# Substitutions in a minibinder against a flavin reductase-like protein

A leucine on a helix of the target lay against side chains from two helices of a 90-residue minibinder. The target was a flavin reductase-like domain-containing protein from Actinomycetes, and the starting design met it with helix 3, helix 4 and a C-terminal loop.

Target sequence: MNTDPSAQRPDPDVAPAGAAPDVAPLRFRQVMGRFATGVAVVTTVADGVDHGMTVNAFTSVSLEPPLVLFCVDRTARFHDMVLDSGLWAVSVLTEGMRDVSRWFATRGHRVDGRLRAWGHRRGAATGAVIFTGAVAALECRTYAVHDGGDHSIVVGEVLDLDTPDPSGKPLLYYEGEYRGISWA

Starting design: MSKEVREEIKWIEGDKELKELLEEAIEVAKEEINDPEEAEEVLYKFLESLVKVVKKYRRKGKSEEEVKEQVAELLRFFIREFKNMMLYMV

Computed backbone of the complex, before any changes:
């Protein structure tokens, strides 16, 4: 037969043809924007300073142990802060917290004087800021960190959780726009 | 900026709607990003993405109008993301 797999072995100096996907980053974000998500702020304390970053790449991972994950850009200042700390909190935002989301969406900011404008408390397990009125709040310690290309995948074991505002409506992100829930 | 990107920008600027959208996208990025070097980097990556999409659609045999419509949608999406400062999520 005419099949000889060894004759098709790539030159070791040439990358495989399938190694460079043809997916433009902007198109990727556009398509993924059709997957509606909640919006959360991940917070941590590093060297006595509060840091936070808005994420929508957040999900549950496991029930036993209780695991969640978020993704963080390797170039964001928050990236090294949260990894060095190893303890962090997640505040899932209400639709009334667009200003909180915008503030922390720009590569992670210090949580300095802005806390006066936004109600908050400290998580007992982590010391990290939790925003008052969040629809959900979690406190985590880092369980594992995985390579996610230009992001790190940070998996956290949930130490504690709460629903600070059980009747709150979540802030959503859809097609590059903040949205709320409405009843049909 | 590569020759390829410059050629596609000229093509975009030849359509009134696309040109207006591109100009708005550039203005919003410069307005929302305080660091000029970061603004330039973000804009360049955005333009590279547009070129990639145009080339892919042409390779798939899409009509000129289909390509223009997709570019317009990408430009509008980019503008929305900048206005909400969500560029660095994902």
């Amino acid at each position: 037969m005419n099949t000889d797999p060894s004759a098709q072995r790539p030159d070791p100096d040439v990358a495989p043809a399938g190694a460079a996907p043809d997916v433009a980053p902007l198109r990727f974000r556009q398509v993924m924007g059709r997957f509606a998500t909640g919006v959360a702020v991940v917070t941590t304390v590093a060297d006595g300073v509060d840091h936070g970053m808005t994420v929508n790449a957040f999900t549950s991972v496991s029930l036993e142990p209780p695991l969640v994950l978020f993704c963080v850009d390797r170039t964001a200042r928050f990236h090294d802060m949260v990894l060095d700390s190893g303890l962090w909190a997640v505040s899932v935002l209400t639709e009334g917290m667009r200003d909180v989301s915008r503030w922390f969406a720009t590569r992670g900011h210090r949580v300095d004087g802005r806390l006066r404008a936004w109600g908050h408390r400290r998580g007992a397990a982590t010391g990290a800021v939790i925003f008052t009125g969040a629809v959900a709040a979690l406190e985590c310690r880092t369980y594992a960190v995985h390579d996610g290309g230009d992001h790190s995948i940070v998996v956290g074991e949930v130490l504690d959780l709460d629903t600070p505002d059980p009747s709150g409506k979540p802030l959503l992100y859809y097609e590059g726009e903040y949205r709320g829930i409405s009843w049909a | 900026m590569s020759k390829e990107v410059r050629e596609e920008i000229k093509w975009i600027e030849g359509d009134k709607e696309l040109k207006e959208l591109l100009e708005e996208a550039i203005e919003v990025a410069k307005e929302e990003i305080n660091d000029p070097e970061e603004a330039e980097e973000v804009l360049y990556k955005f333009l590279e993405s547009l070129v990639k999409v145009v080339k892919k659609y042409r390779r798939k045999g899409k009509s000129e109008e289909e390509v223009k419509e997709q570019v317009a949608e990408l430009l509008r999406f980019f503008i929305r993301e900048f206005k909400n400062m969500m560029l660095y999520m994902v």

Nothing here was measured: the structures and the effects on binding were computed, and are at best plausible estimates. Each step made one substitution in the reference, meaning the best design up to that point, and was compared with it.

## The two helices and the adjoining loop

The first step, F77W, replaced a helix 4 phenylalanine that rested against the target's Leu26, Arg29, Gln30, Glu175 and Gly176. Predicted binding was reduced. The variant could not be placed reliably on the target, perhaps because the larger indole did not fit between the target's helix and loop.

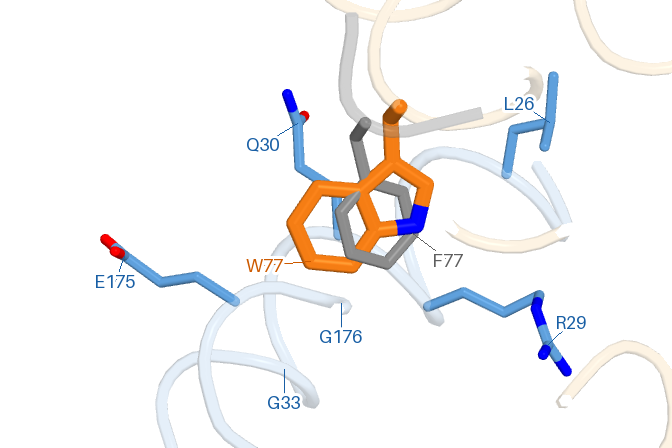
F77W is shown with the old side chain in gray, the new one in orange and target residues, including Leu26, Arg29, Gln30 and Glu175, in blue. In every panel, a dashed line is a polar contact in that particular model; some don't hold up in repeat predictions, and the text doesn't count them.

K56Y exchanged a helix 3 lysine that lay against the target's Asp22 and hydrogen-bonded to its backbone. The substitution was predicted to be harmless but offered no gain, so it was not kept. Tyr56 leaned on the target's Asp13 instead, possibly trading one peripheral contact for another.

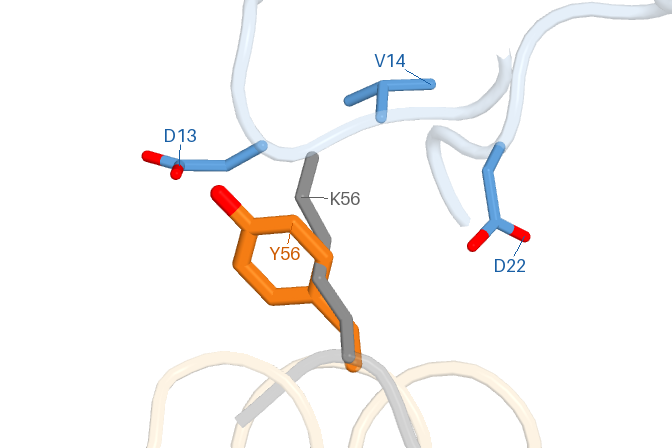
K56Y is shown with target residues Asp13, Val14 and Asp22.

In the binder's loop, Y88W enlarged a ring that contacted the target's Arg107. Predicted binding was essentially unchanged, and the reference stood. Trp88 spread across the target's Ala105, Thr106 and Arg107, while the binder's Lys56 lost its packing against Asp22. The broader aromatic surface apparently brought no net benefit.

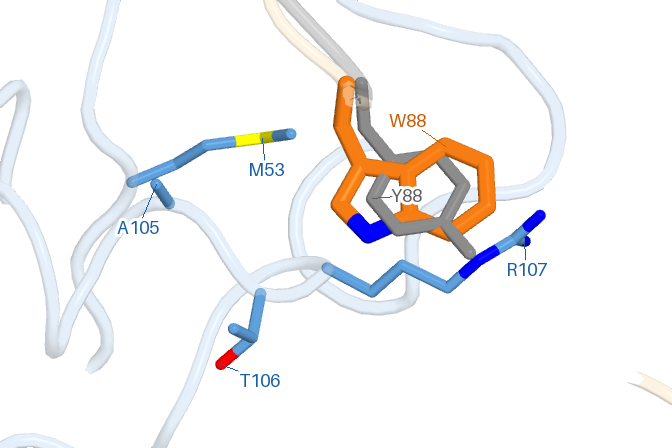
Y88W is shown with target residues Met53, Ala105, Thr106 and Arg107.

E81Y replaced a helix 4 glutamate that formed a salt bridge with the target's Arg29 and a hydrogen bond with its Tyr173. The modelled interface deteriorated, and no dependable bound arrangement emerged. A bulky, neutral ring was probably a poor substitute for a carboxylate beside the positively charged arginine.

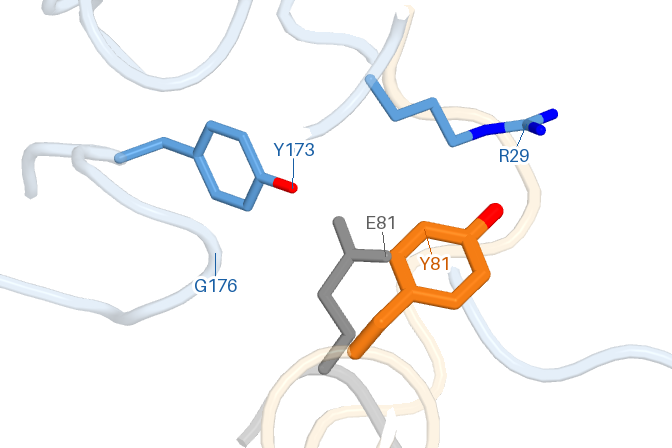
E81Y is shown with target residues Arg29, Tyr173 and Gly176.

On helix 3, R59N changed an arginine that made a salt bridge with the target's Asp22. Predicted binding stayed about the same, and arginine was retained. Asn59 found no lasting partner, suggesting that the ion pair had contributed little, as is common where water competes for the charges.

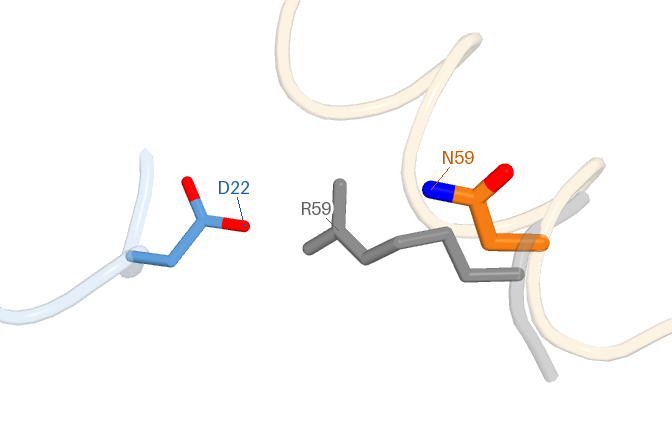
R59N is shown with target residue Asp22.

E38D shortened a helix 3 glutamate that lay along the target's Arg107 and paired with its charge. This was predicted to be neutral and was not adopted. Asp38 had no persistent target contact, the binder's Ser49 lost its hydrogen bond to Leu26, and its Lys52 left Ala24. New contacts may have compensated: the binder's Glu32 formed a salt bridge with the target's Arg102, and its Met89 reached the target's Tyr173.

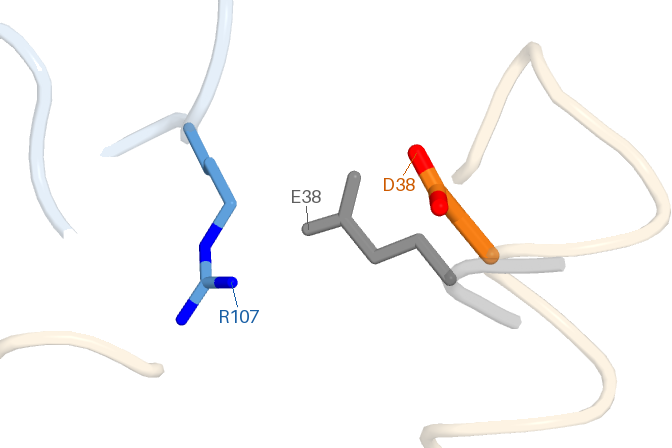
E38D is shown with target residue Arg107.

## The C-terminal loop

M85G removed a side chain just beyond helix 4 that rested on the target's Thr106. The substitution was predicted to boost binding, and the variant became the reference. Gly85 only grazed the target's Arg102, Ala105 and Thr106, while the binder's Glu32 gained a salt bridge with Arg102. Because that bridge had also appeared with E38D without net benefit, glycine's backbone freedom may have mattered too, letting the loop settle more easily.

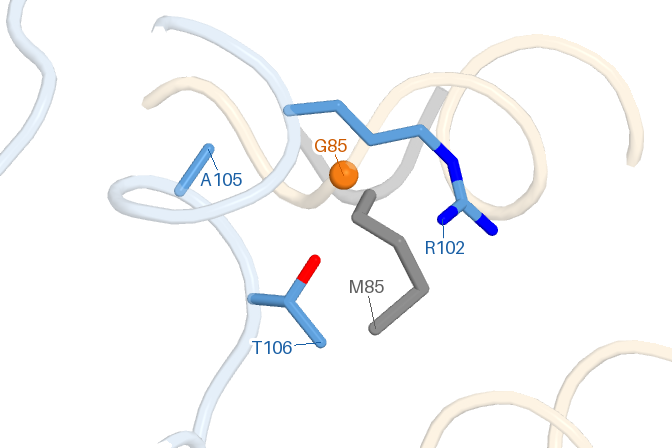
M85G is shown with target residues Arg102, Ala105 and Thr106.

Y88P replaced a tyrosine that now only brushed the target's Arg29 and His151. It was predicted to be harmful. Pro88 made faint contact with the target's Thr54, Asn56, Ala105 and His151. The binder's Ser49 also lost its hold on Leu26, and its Glu81 no longer hydrogen-bonded to Tyr173. Proline's restricted backbone may have reshaped the loop and shifted the helices with it.

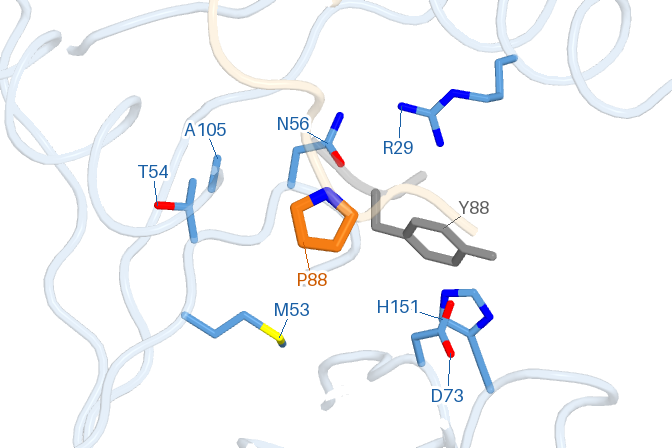
Y88P is shown with target residues including Arg29, Thr54, Asn56, Ala105 and His151.

At the neighbouring position, M89Y exchanged a methionine that touched the target's Asn56. The modelled interface neither improved nor deteriorated, so methionine stayed. Tyr89 lay against the target's Val55, Asn56 and Tyr173, but as with Y88W, wider contact from the loop seemed to add little.

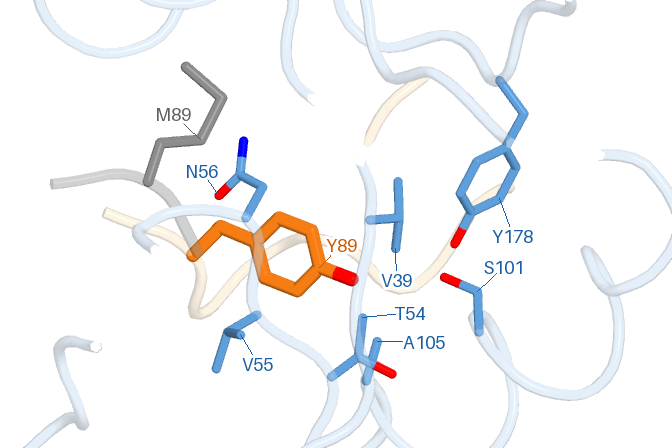
M89Y is shown with the old binder laid onto the new pose, near target residues including Thr54, Val55, Asn56 and Tyr178.

## The face of helix 4

L74K put a lysine in place of a leucine that sat against the target's Leu26 and Gln30. Predicted binding was sharply reduced, and the binder had no trustworthy position on the target. The likely cause was the cost of stripping water from a charged group beside the nonpolar Leu26.

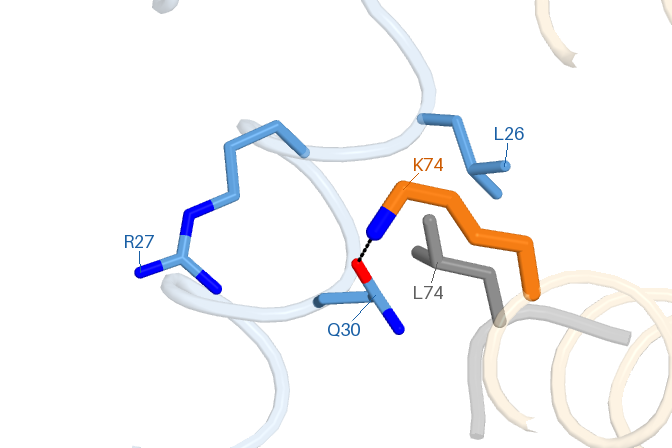
L74K is shown with target residues Leu26, Arg27 and Gln30.

F77D exchanged the ring that spanned the target's Leu26, Arg29, Gln30, Glu175 and Gly176 for aspartate. This was predicted to diminish binding greatly. No reliable complex was obtained, but a short carboxylate would presumably give up the hydrophobic packing and bring negative charge near Glu175. Together with F77W, the result suggested that both size and nonpolar character mattered here.

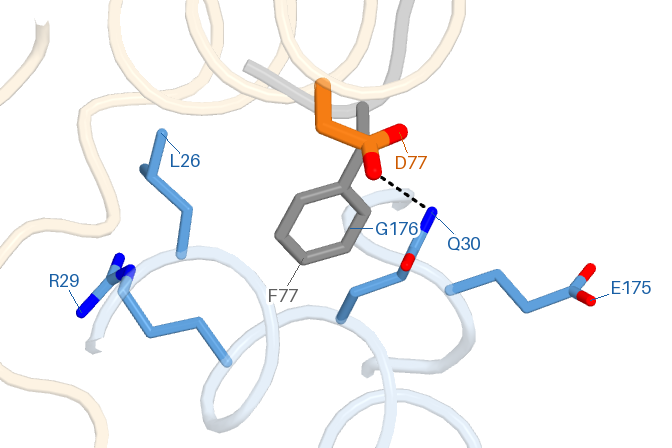
F77D is shown with target residues Leu26, Arg29, Gln30, Glu175 and Gly176.

## Loop and helix positions around the rim

Y88G removed the loop ring that lightly touched the target's Arg29 and His151. Predicted binding was about unchanged, and the reference kept its tyrosine. Gly88 skimmed His151, and the binder's Val90 lost contact with the target's Ala57. Tolerance of both glycine and tryptophan, but not proline, suggested that position 88 depended more on its backbone than on its side chain.

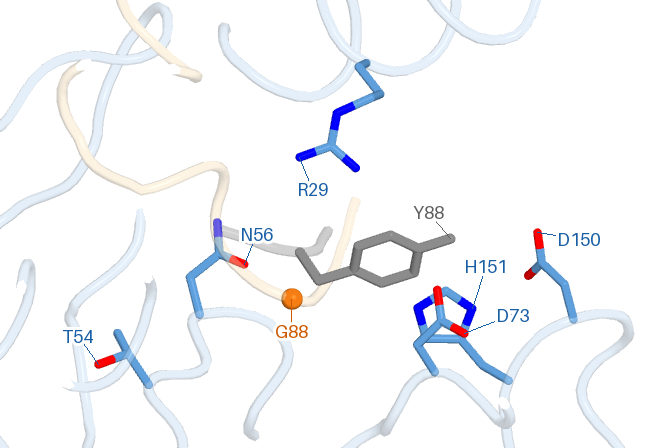
Y88G is shown with target residues including Arg29, Thr54, Asn56 and His151.

F46A trimmed a helix 3 phenylalanine that pressed on the target's Leu26. The modelled interface improved, and the substitution joined M85G in the reference. Ala46 scarcely reached Leu26, while the binder's Leu74 regained a contact with the target's Arg27 seen in the starting design. The ring may have crowded this patch, and alanine's preference for helices could also have helped.

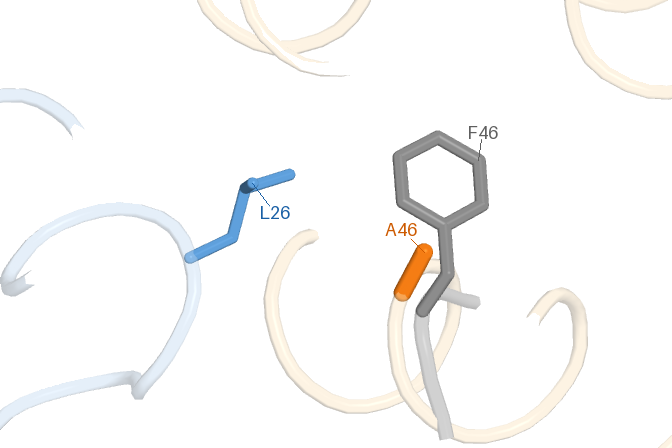
F46A is shown with target residue Leu26.

L87Y altered a loop residue whose backbone hydrogen-bonded to the target's Arg29. It was predicted to be helpful and was carried forward. Tyr87 had only marginal contact with Arg29, but the binder's Met86 now also rested on the target's Thr54. The benefit may therefore have been indirect, arising from how the loop was seated.

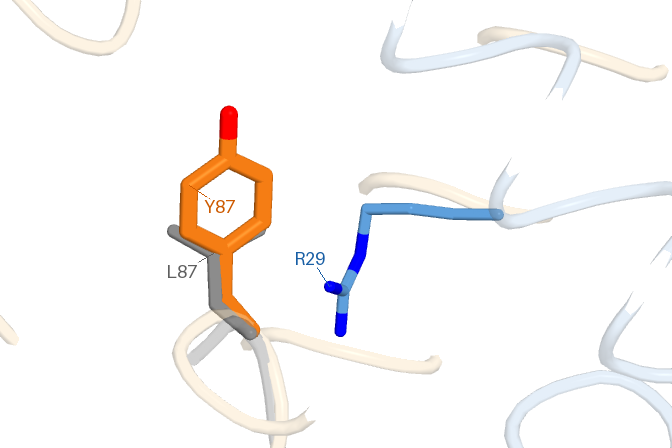
L87Y is shown with target residue Arg29.

On helix 4, F82V replaced a phenylalanine that just reached the target's Arg102. Predicted binding was improved, making this variant the reference. Val82 had no consistent target contact. The binder's Lys56 regained its hydrogen bond to the backbone of Asp22, and its Tyr87 settled against Thr106. However, hydrogen bonds were lost from the binder's Glu81 to Tyr173 and from its Met86 and Met89 backbones to Arg29. These mixed changes did not explain the gain.

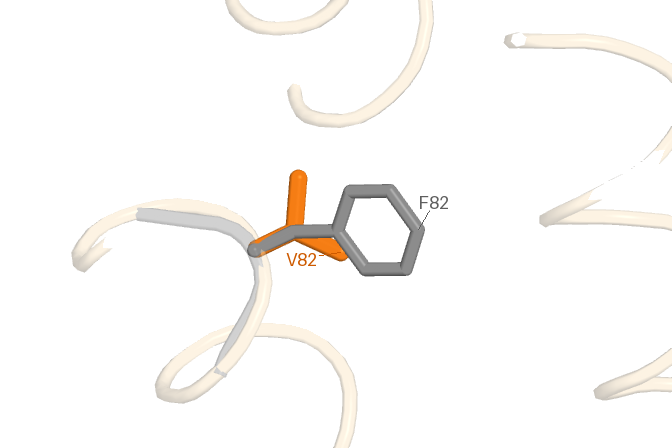
F82V is shown with no target residue close enough to be drawn.

E38Y replaced the helix 3 glutamate, by now only in glancing contact with the target's Arg107. The modelled interface deteriorated, and glutamate was kept. Tyr38 lay against Arg107, and the binder's Glu81 and Met86 recovered their hydrogen bonds. Meanwhile, Met86 came away from the target's Tyr178, and the binder's Tyr87 from Thr106. Since aspartate had been tolerated without a salt bridge, disturbed loop packing seemed a likelier cause than the loss of an ion pair.

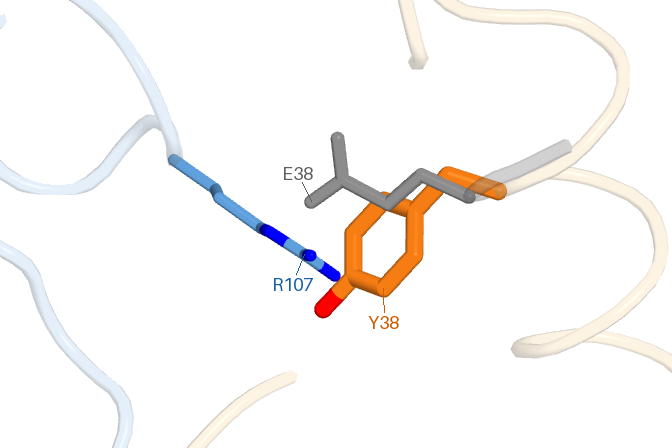
E38Y is shown with target residue Arg107.

## The interface as a whole

The best design overall carried F46A/F82V/M85G/L87Y. Its interface was modelled with confidence, and its predicted binding was greatly improved over that of the starting design.

Final design: MSKEVREEIKWIEGDKELKELLEEAIEVAKEEINDPEEAEEVLYKALESLVKVVKKYRRKGKSEEEVKEQVAELLRFFIREVKNGMYYMV

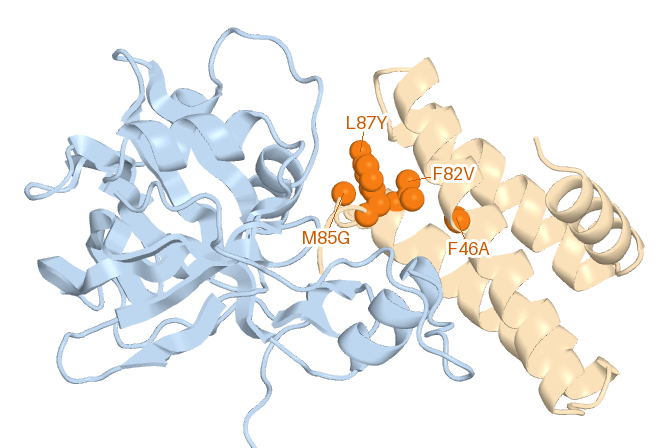
The final complex is shown with the target in pale blue, the binder in pale orange and the side chains that differ from the start as orange spheres.

The predictions favored a nonpolar helix face over the target's Leu26, with leucine at binder position 74 and phenylalanine at 77, and an acidic residue at 81 opposite the target's Arg29. The binder's Ser49 and Phe78 also contacted Leu26, and its Asn84 and Met86 lay against the target's Tyr178, although these positions were not varied. Binder positions 56, 59 and 89 each tolerated the one alternative tried.

Around that core, the predictions preferred smaller residues at 46, 82 and 85 (alanine, valine and glycine), tyrosine at 87 and an unconstrained backbone at 88. They disfavored charge in the nonpolar patch at 74 or 77, a larger ring at 77, tyrosine in place of glutamate at 38 or 81, and proline at 88.